The starting design was a 77-residue minibinder that laid two helices against a DUF4240 domain-containing protein from Lentzea. Its structures and every verdict on binding below came from computation, with nothing measured in the laboratory.

Target sequence: MLSALHRGHKPEDLPLLRFLAEQEALCRGNSQGLGEQAALAGFLLAEHRRPEDVWRHFAIKRANFDTGCAYDVEHLLAAGVAATVDHVRASDHPDRDEVLELLDLSLDEDDLEDWFEHRREWFGA

Starting binder: PDYERVVEYVERVLKRAKKVKEMEKAVARFLLTVKNNFPNNEVAIEGVEEIKEAVEEGKSKEELIEMLRDLVERLAQ

The predicted pose of the binder on its target:
Amino acid sequence: MLSALHRGHKPEDLPLLRFLAEQEALCRGNSQGLGEQAALAGFLLAEHRRPEDVWRHFAIKRANFDTGCAYDVEHLLAAGVAATVDHVRASDHPDRDEVLELLDLSLDEDDLEDWFEHRREWFGA
Amino acid sequence: PDYERVVEYVERVLKRAKKVKEMEKAVARFLLTVKNNFPNNEVAIEGVEEIKEAVEEGKSKEELIEMLRDLVERLAQ
């Protein structure tokens, strides 16, 4: 299923990818490790570049210690630094301040597209 | 928990940093992760503070990697 979605970032895939990312966050919260499914679902969701998905990415990243370390902050910044920060600042989400602290440590990501390129190669093989 | 893989990941992230500022931000993000996952753990609290001081003192990337590796190994107990 996930590998078929790898071929594009079609808007019609977004509801499925959001559901899968939410399920992986719950699964990771009750287990350890990042897992290949969480890593792939997270990356495919990030390819859609929607600022409102920062919360889904953060849920994966905070789910356990392994995801906290291994789930790159670039997932949260997928829509761009400015767009993501603006969305989080405008939100009343309970994790708002924690995410702002994290993003403050990441505001100068000039290499976001380079990160996406390397991640595509990782999963494309 | 896959502490061995966590160490490999942290080392890789720090080694890819091209500038001191990028390296310091990566260290800070990792310390935030430790703080959030081990908020009442004395080993974590002390390790985070020691590594923050090491960054302020200008310790090398290699020294910081070793300190981070040591912290992860202590958390694995």

Binder Y3, V6, F30, T33, V34, N37 and F38 gathered around the target's F65, and binder Y9 hydrogen-bonded to target D72. Along the binder's second helix, K25, A28 and R29 rested on target L105, while E22 lay near the like-charged target D111. Each mutant was compared with the baseline, the best design up to that point, and all mutated positions belong to the binder.

The first mutant combined Y9→H with N37→F and was computed to be favorable. In the first helix, H9 kept the hydrogen bond to target D72 and the contact with A70, but no longer touched C69. In the second, N37 had hydrogen-bonded to the backbone of target F65, whereas F37 spread across R62, A63, N64 and F65. Broader burial plausibly outweighed the lost bond, though either mutation could have contributed. Both entered the baseline.

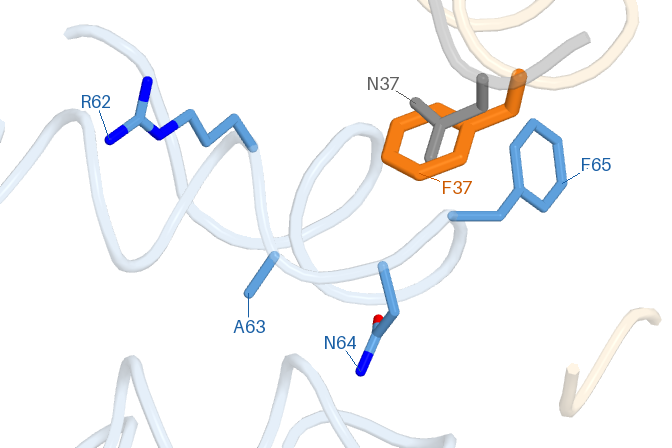
N37→F beside target R62, A63, N64 and F65, with the old side chain in gray, the new one in orange and target residues in blue. Throughout, dashed lines are the polar contacts of just the one model drawn; the text goes by what most predictions agree on, which may be fewer bonds.

Next came D2→N with E22→K, a pair computed to be unfavorable. K22 replaced a likely repulsion with a salt bridge to target D111. At the N-terminus, however, N2 lost the backbone hydrogen bond to target D66, and binder P1 and V6 slipped off target F65. That loosening may have cost more than the bridge returned, and the baseline stayed as it was.

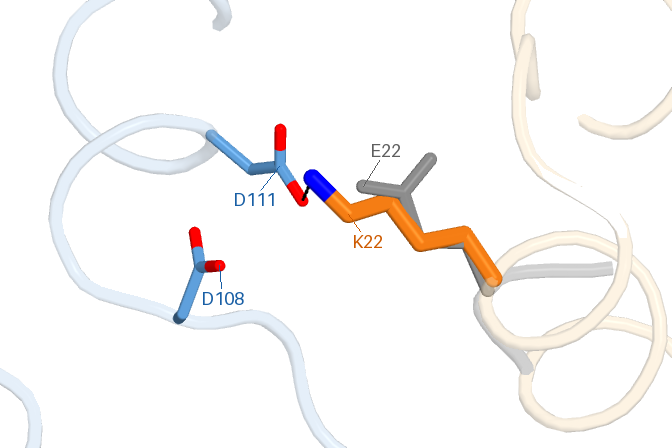
E22→K with target D108 and D111.

Pairing E22→K with K25→A was computed to be favorable. K22 formed salt bridges with target E109 and D111, while the short A25 gave up most of the contact with L105. Elsewhere, binder R16 hydrogen-bonded to target H118 and binder R29 paired with E109. Lysine suits this acidic loop, but its two different outcomes suggest that the accompanying mutation mattered too. K22 and A25 were carried forward.

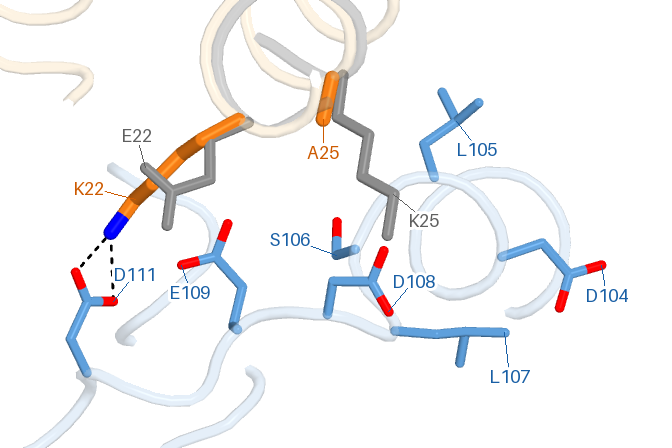
E22→K and K25→A along the target stretch from D104 to E109, plus D111.

Y3→G together with A28→I was computed to be strongly unfavorable. Glycine removed the ring that had leaned on target F65, and it also tends to destabilize helices. I28 only continued alanine's contact with target L105, while binder R16 and R29 lost their hydrogen bonds to target H118 and S106. Neither mutation was kept.

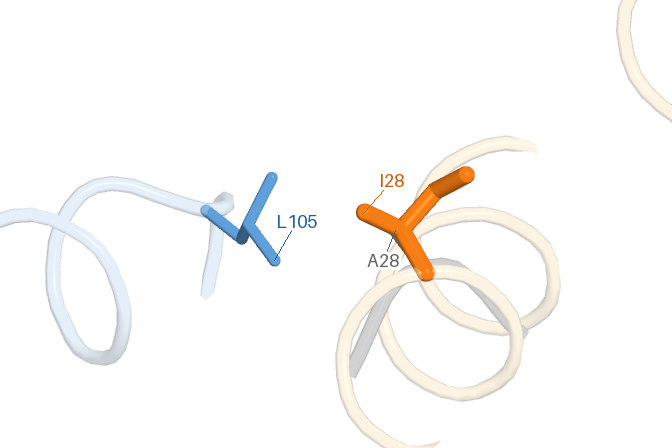
A28→I next to target L105.

For P1→T with F37→E, the computed effect was highly unfavorable. T1 still touched target F65 and made a backbone hydrogen bond to Q32. E37 retained only F65 from the patch that phenylalanine had covered, and binder R29 lost its polar links to the target. A carboxylate is costly to bury, which may explain part of the decline. The baseline stood.

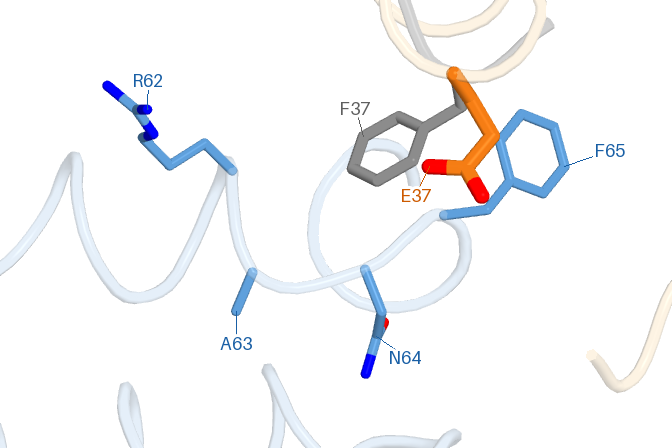
F37→E facing target R62, A63, N64 and F65.

A mutant carrying Y3→V and the reversion F37→N was computed to be unfavorable. N37 recovered its hydrogen bond to the backbone of target F65 but left R62, A63 and N64 uncovered, and V3 had no lasting contact with the target. Both changes reduced packing in the same region, a likely reason the pair was dropped.

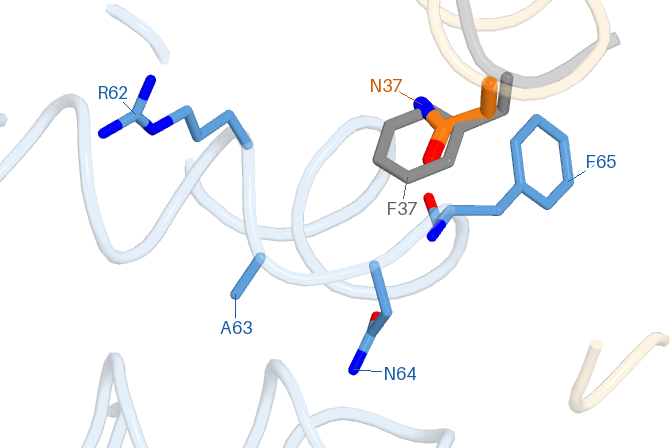
F37→N near target R62, A63, N64 and F65.

R16→K and R29→L were jointly computed to be unfavorable. K16 preserved the hydrogen bond to target H118 without arginine's packing. L29 still lay on target V73, L102 and L105, but could not reproduce the hydrogen bonds to S106 and the L105 backbone, or the salt bridge to E109. Arginine appeared to serve twice here, through its hydrocarbon stem and its charged tip. Both arginines stayed.

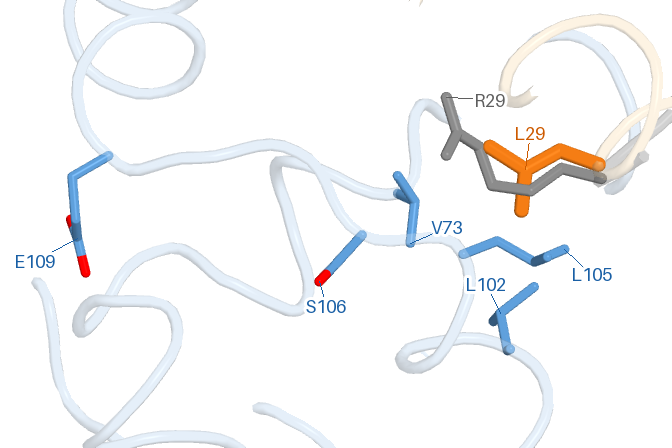
R29→L among target V73, L102, L105, S106 and E109.

Changing V6→Y and R16→H was computed to be very unfavorable. V6 had fitted against target D66 and C69, whereas the bulkier Y6 met F65 instead, and H16 fell out of contact with H118. Binder R5 and H9 found target D66, but P1 and D2 lost their holds, suggesting that the ring had displaced the N-terminus. The mutant was set aside.

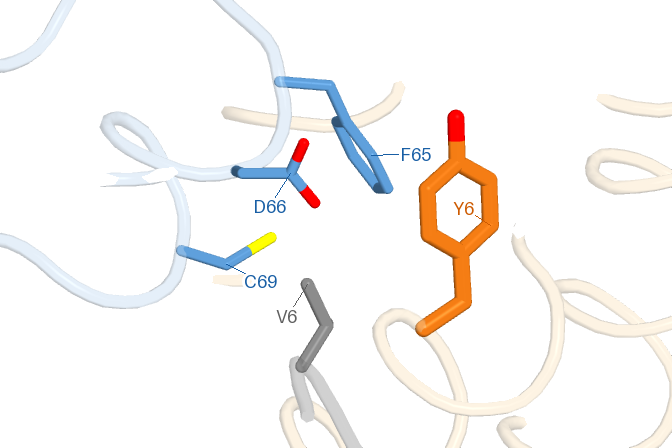
V6→Y with target F65, D66 and C69.

With A25→Y and F37→D, the result was computed to be strongly unfavorable. The binder shifted on the target. Y25 hydrogen-bonded to target K61 and packed on V73, L102 and L105, but D37 made no stable contact, and binder K22 lost its bridge to target D111. One well-connected new residue evidently did not compensate for losses elsewhere, so the baseline was retained.

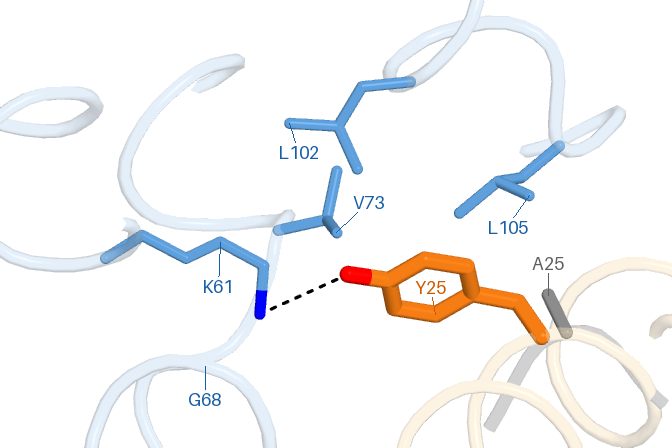
A25→Y with target K61, G68, V73, L102 and L105, the old binder superimposed on the new pose.

The combination of F30→R and F37→Y was computed to be markedly unfavorable. R30 exchanged packing on target C69 for a hydrogen bond to its backbone and a salt bridge to D72. Y37 bonded to the backbone of target N64 and stayed on F65, but left R62 and A63. Binder R29 also lost target S106 and E109. The new polar bonds seemed a poor trade, and both phenylalanines remained.

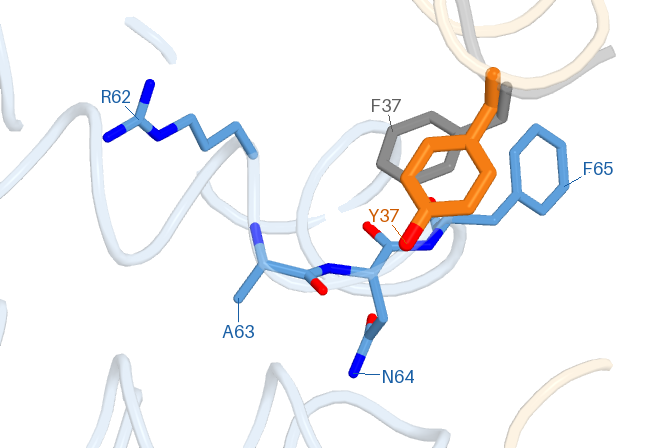
F37→Y against target R62, A63, N64 and F65.

Reverting H9→Y while introducing N36→Y was computed to be unfavorable. Y9 touched target A70 but this time made no hydrogen bond to D72. Y36 packed on target R62 and E98, where asparagine had only grazed E98. That gain came with the loss of binder R16's hold on target H118 and R29's bridge to E109, and the mutations went no further.

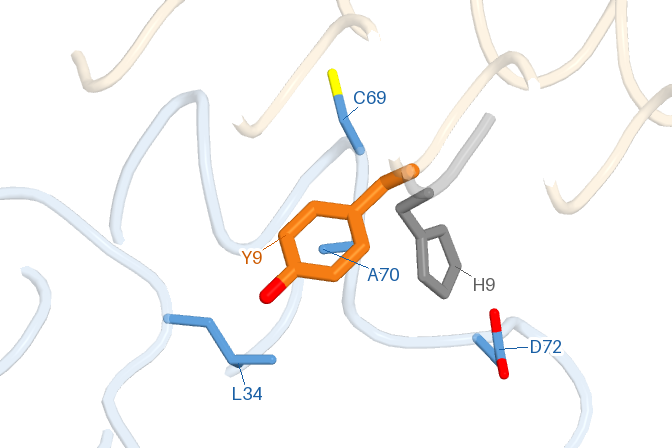
H9→Y near target L34, C69, A70 and D72.

T33→L plus V34→W was computed to be deeply unfavorable. T33 had packed on target F65 and G68 and hydrogen-bonded to the G68 backbone. Leucine, which has no hydroxyl, kept only the G68 packing, and W34 reached nothing beyond valine's partner, F65. Binder H9 and R29 lost polar contacts too, as though the larger side chains had disturbed a close fit. The baseline was unchanged.

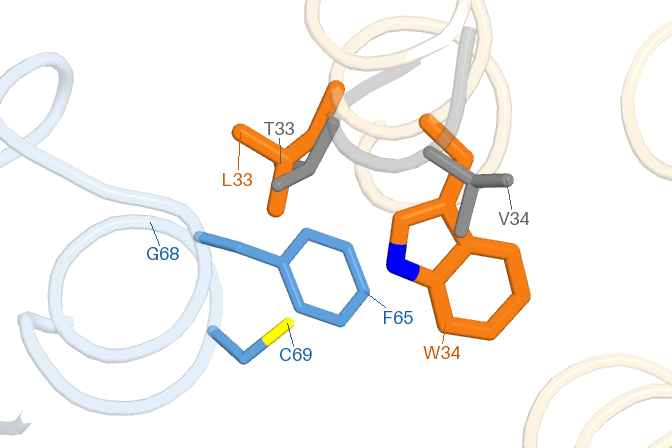
T33→L and V34→W opposite target F65, G68 and C69.

The mutant bearing R29→K and K35→E was computed to be severely unfavorable. No binding arrangement could be modelled reliably, so there were no new contacts to interpret. Lysine lacks arginine's broad hydrogen-bonding group, and E35 put a negative charge where K35 had brushed the acidic target E101. Either might have hurt, and both were discarded.

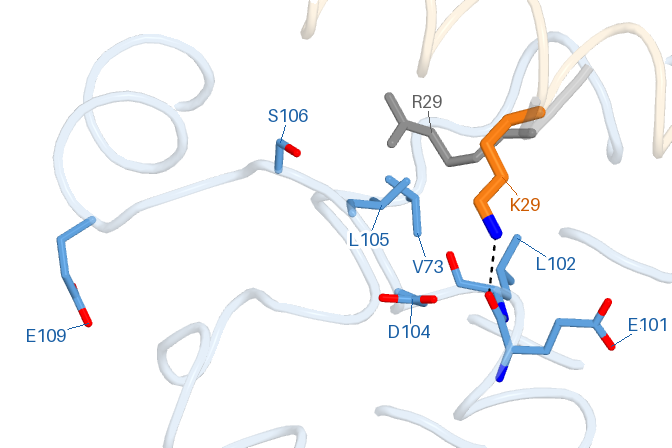
R29→K with target V73, E101, L102, D104, L105, S106 and E109.

P1→R alongside V10→S was computed to be highly unfavorable. Proline had packed on target Q32 and F65, but R1 merely skimmed Q32, and binder D2 lost its bond to target D66. S10, like valine, hardly reached target C69, so any cost there was not visible in its contacts. The pair was not adopted.

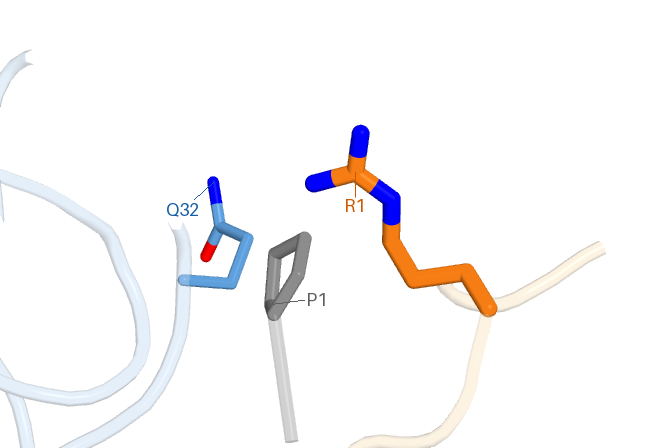
P1→R by target Q32, with the old binder overlaid on the new pose.

Combining P1→L with the reversion K22→E was computed to be very unfavorable. L1 made only glancing contact with target Q32 and D66, and binder Y3 came off F65. E22 gave up the salt bridges and sat near target D110 and D111, where repulsion would be expected. P1 and K22 stayed in the baseline.

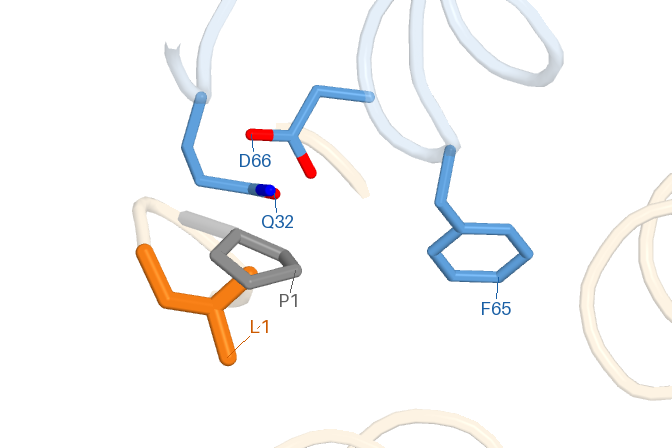
P1→L near target Q32, F65 and D66.

For P1→N with K21→L, the computed change was strongly unfavorable. N1 had no persistent partner, binder D2 lost target D66, and binder R29 came away from target L105. Position 21 remained marginal, brushing target S106 instead of D108. Proline's rigid ring may have helped seat the terminus, and this mutant was also left behind.

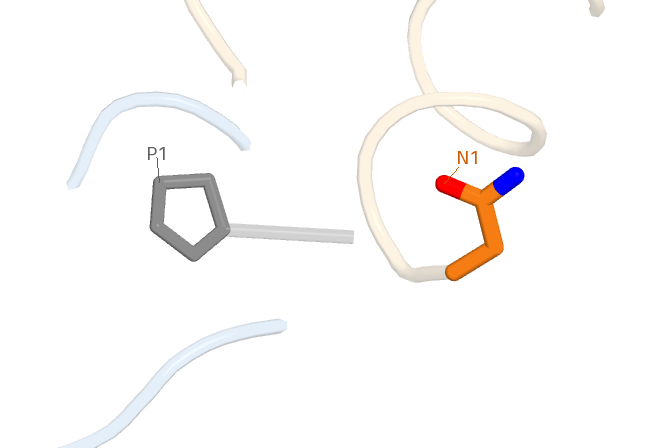
P1→N with the old binder overlaid on the new pose and no target residue near enough to draw.

P1→Y and T33→Y together were computed to be markedly unfavorable. Y1 kept target F65 but not Q32. Y33 reached target K61 and L102, yet gave up F65 and the hydrogen bond to the G68 backbone. Binder Y3 and R16 also lost their original partners. As with leucine, a larger residue at position 33 seemed to fit poorly, and the baseline held.

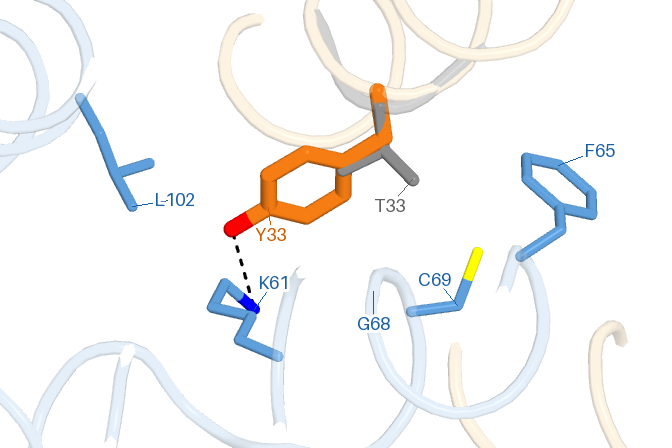
T33→Y among target K61, F65, G68, C69 and L102.

K21→R with F37→Q was computed to be strongly unfavorable. The binder moved, and neither new residue held a steady contact. K21 had been peripheral, so losing F37's cover of target R62 through F65 was the likelier cause. Neither change was retained.

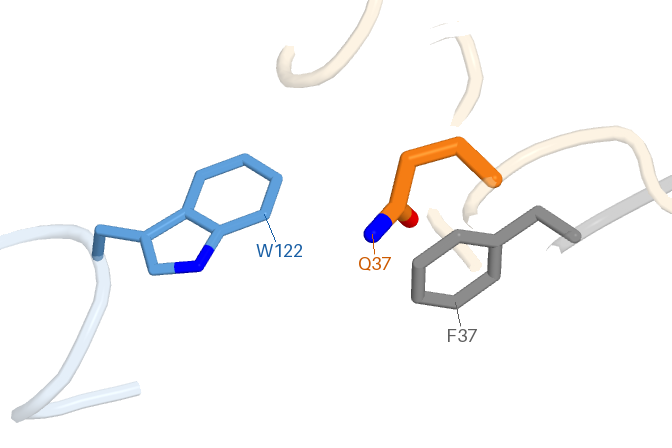
F37→Q with target W122, the old binder superimposed on the new pose.

The best design overall was therefore the third mutant, carrying Y9→H, E22→K, K25→A and N37→F. It had a confidently modelled interface and was computed to be far more favorable than the start.

Final binder: PDYERVVEHVERVLKRAKKVKKMEAAVARFLLTVKNFFPNNEVAIEGVEEIKEAVEEGKSKEELIEMLRDLVERLAQ

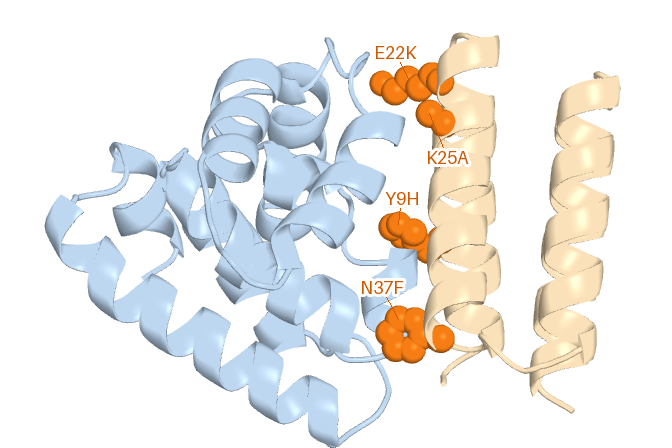
The final complex, with the target in pale blue, the binder in pale orange and side chains that differ from the start as orange spheres.

Because mutations came in pairs, preferences at single positions remained inferences. The predictions favored enclosing target F65 with binder P1, Y3, T33, V34, F37 and F38. Phenylalanine at 37 also covered target R62 to N64, and every mutant replacing it with a polar or acidic residue, even tyrosine, fared worse. Nearby, the predictions favored proline at 1, aspartate at 2, compact valine at 6, phenylalanine at 30 on target C69, and a small hydroxyl-bearing residue at 33 for the G68 backbone.

Around that center, they favored binder H9 bonding to target D72 and R16 reaching H118. They also favored lysine at 22 facing target E109 and D111, and arginine at 29 lying across V73, L102 and L105 with its tip free to bond, supported by binder A28 and L32. The changes they suggested avoiding were negative charge at 22 or 37, extra bulk at 6 or 33, removal of the ring at 3, and any new contact gained at the expense of these anchors.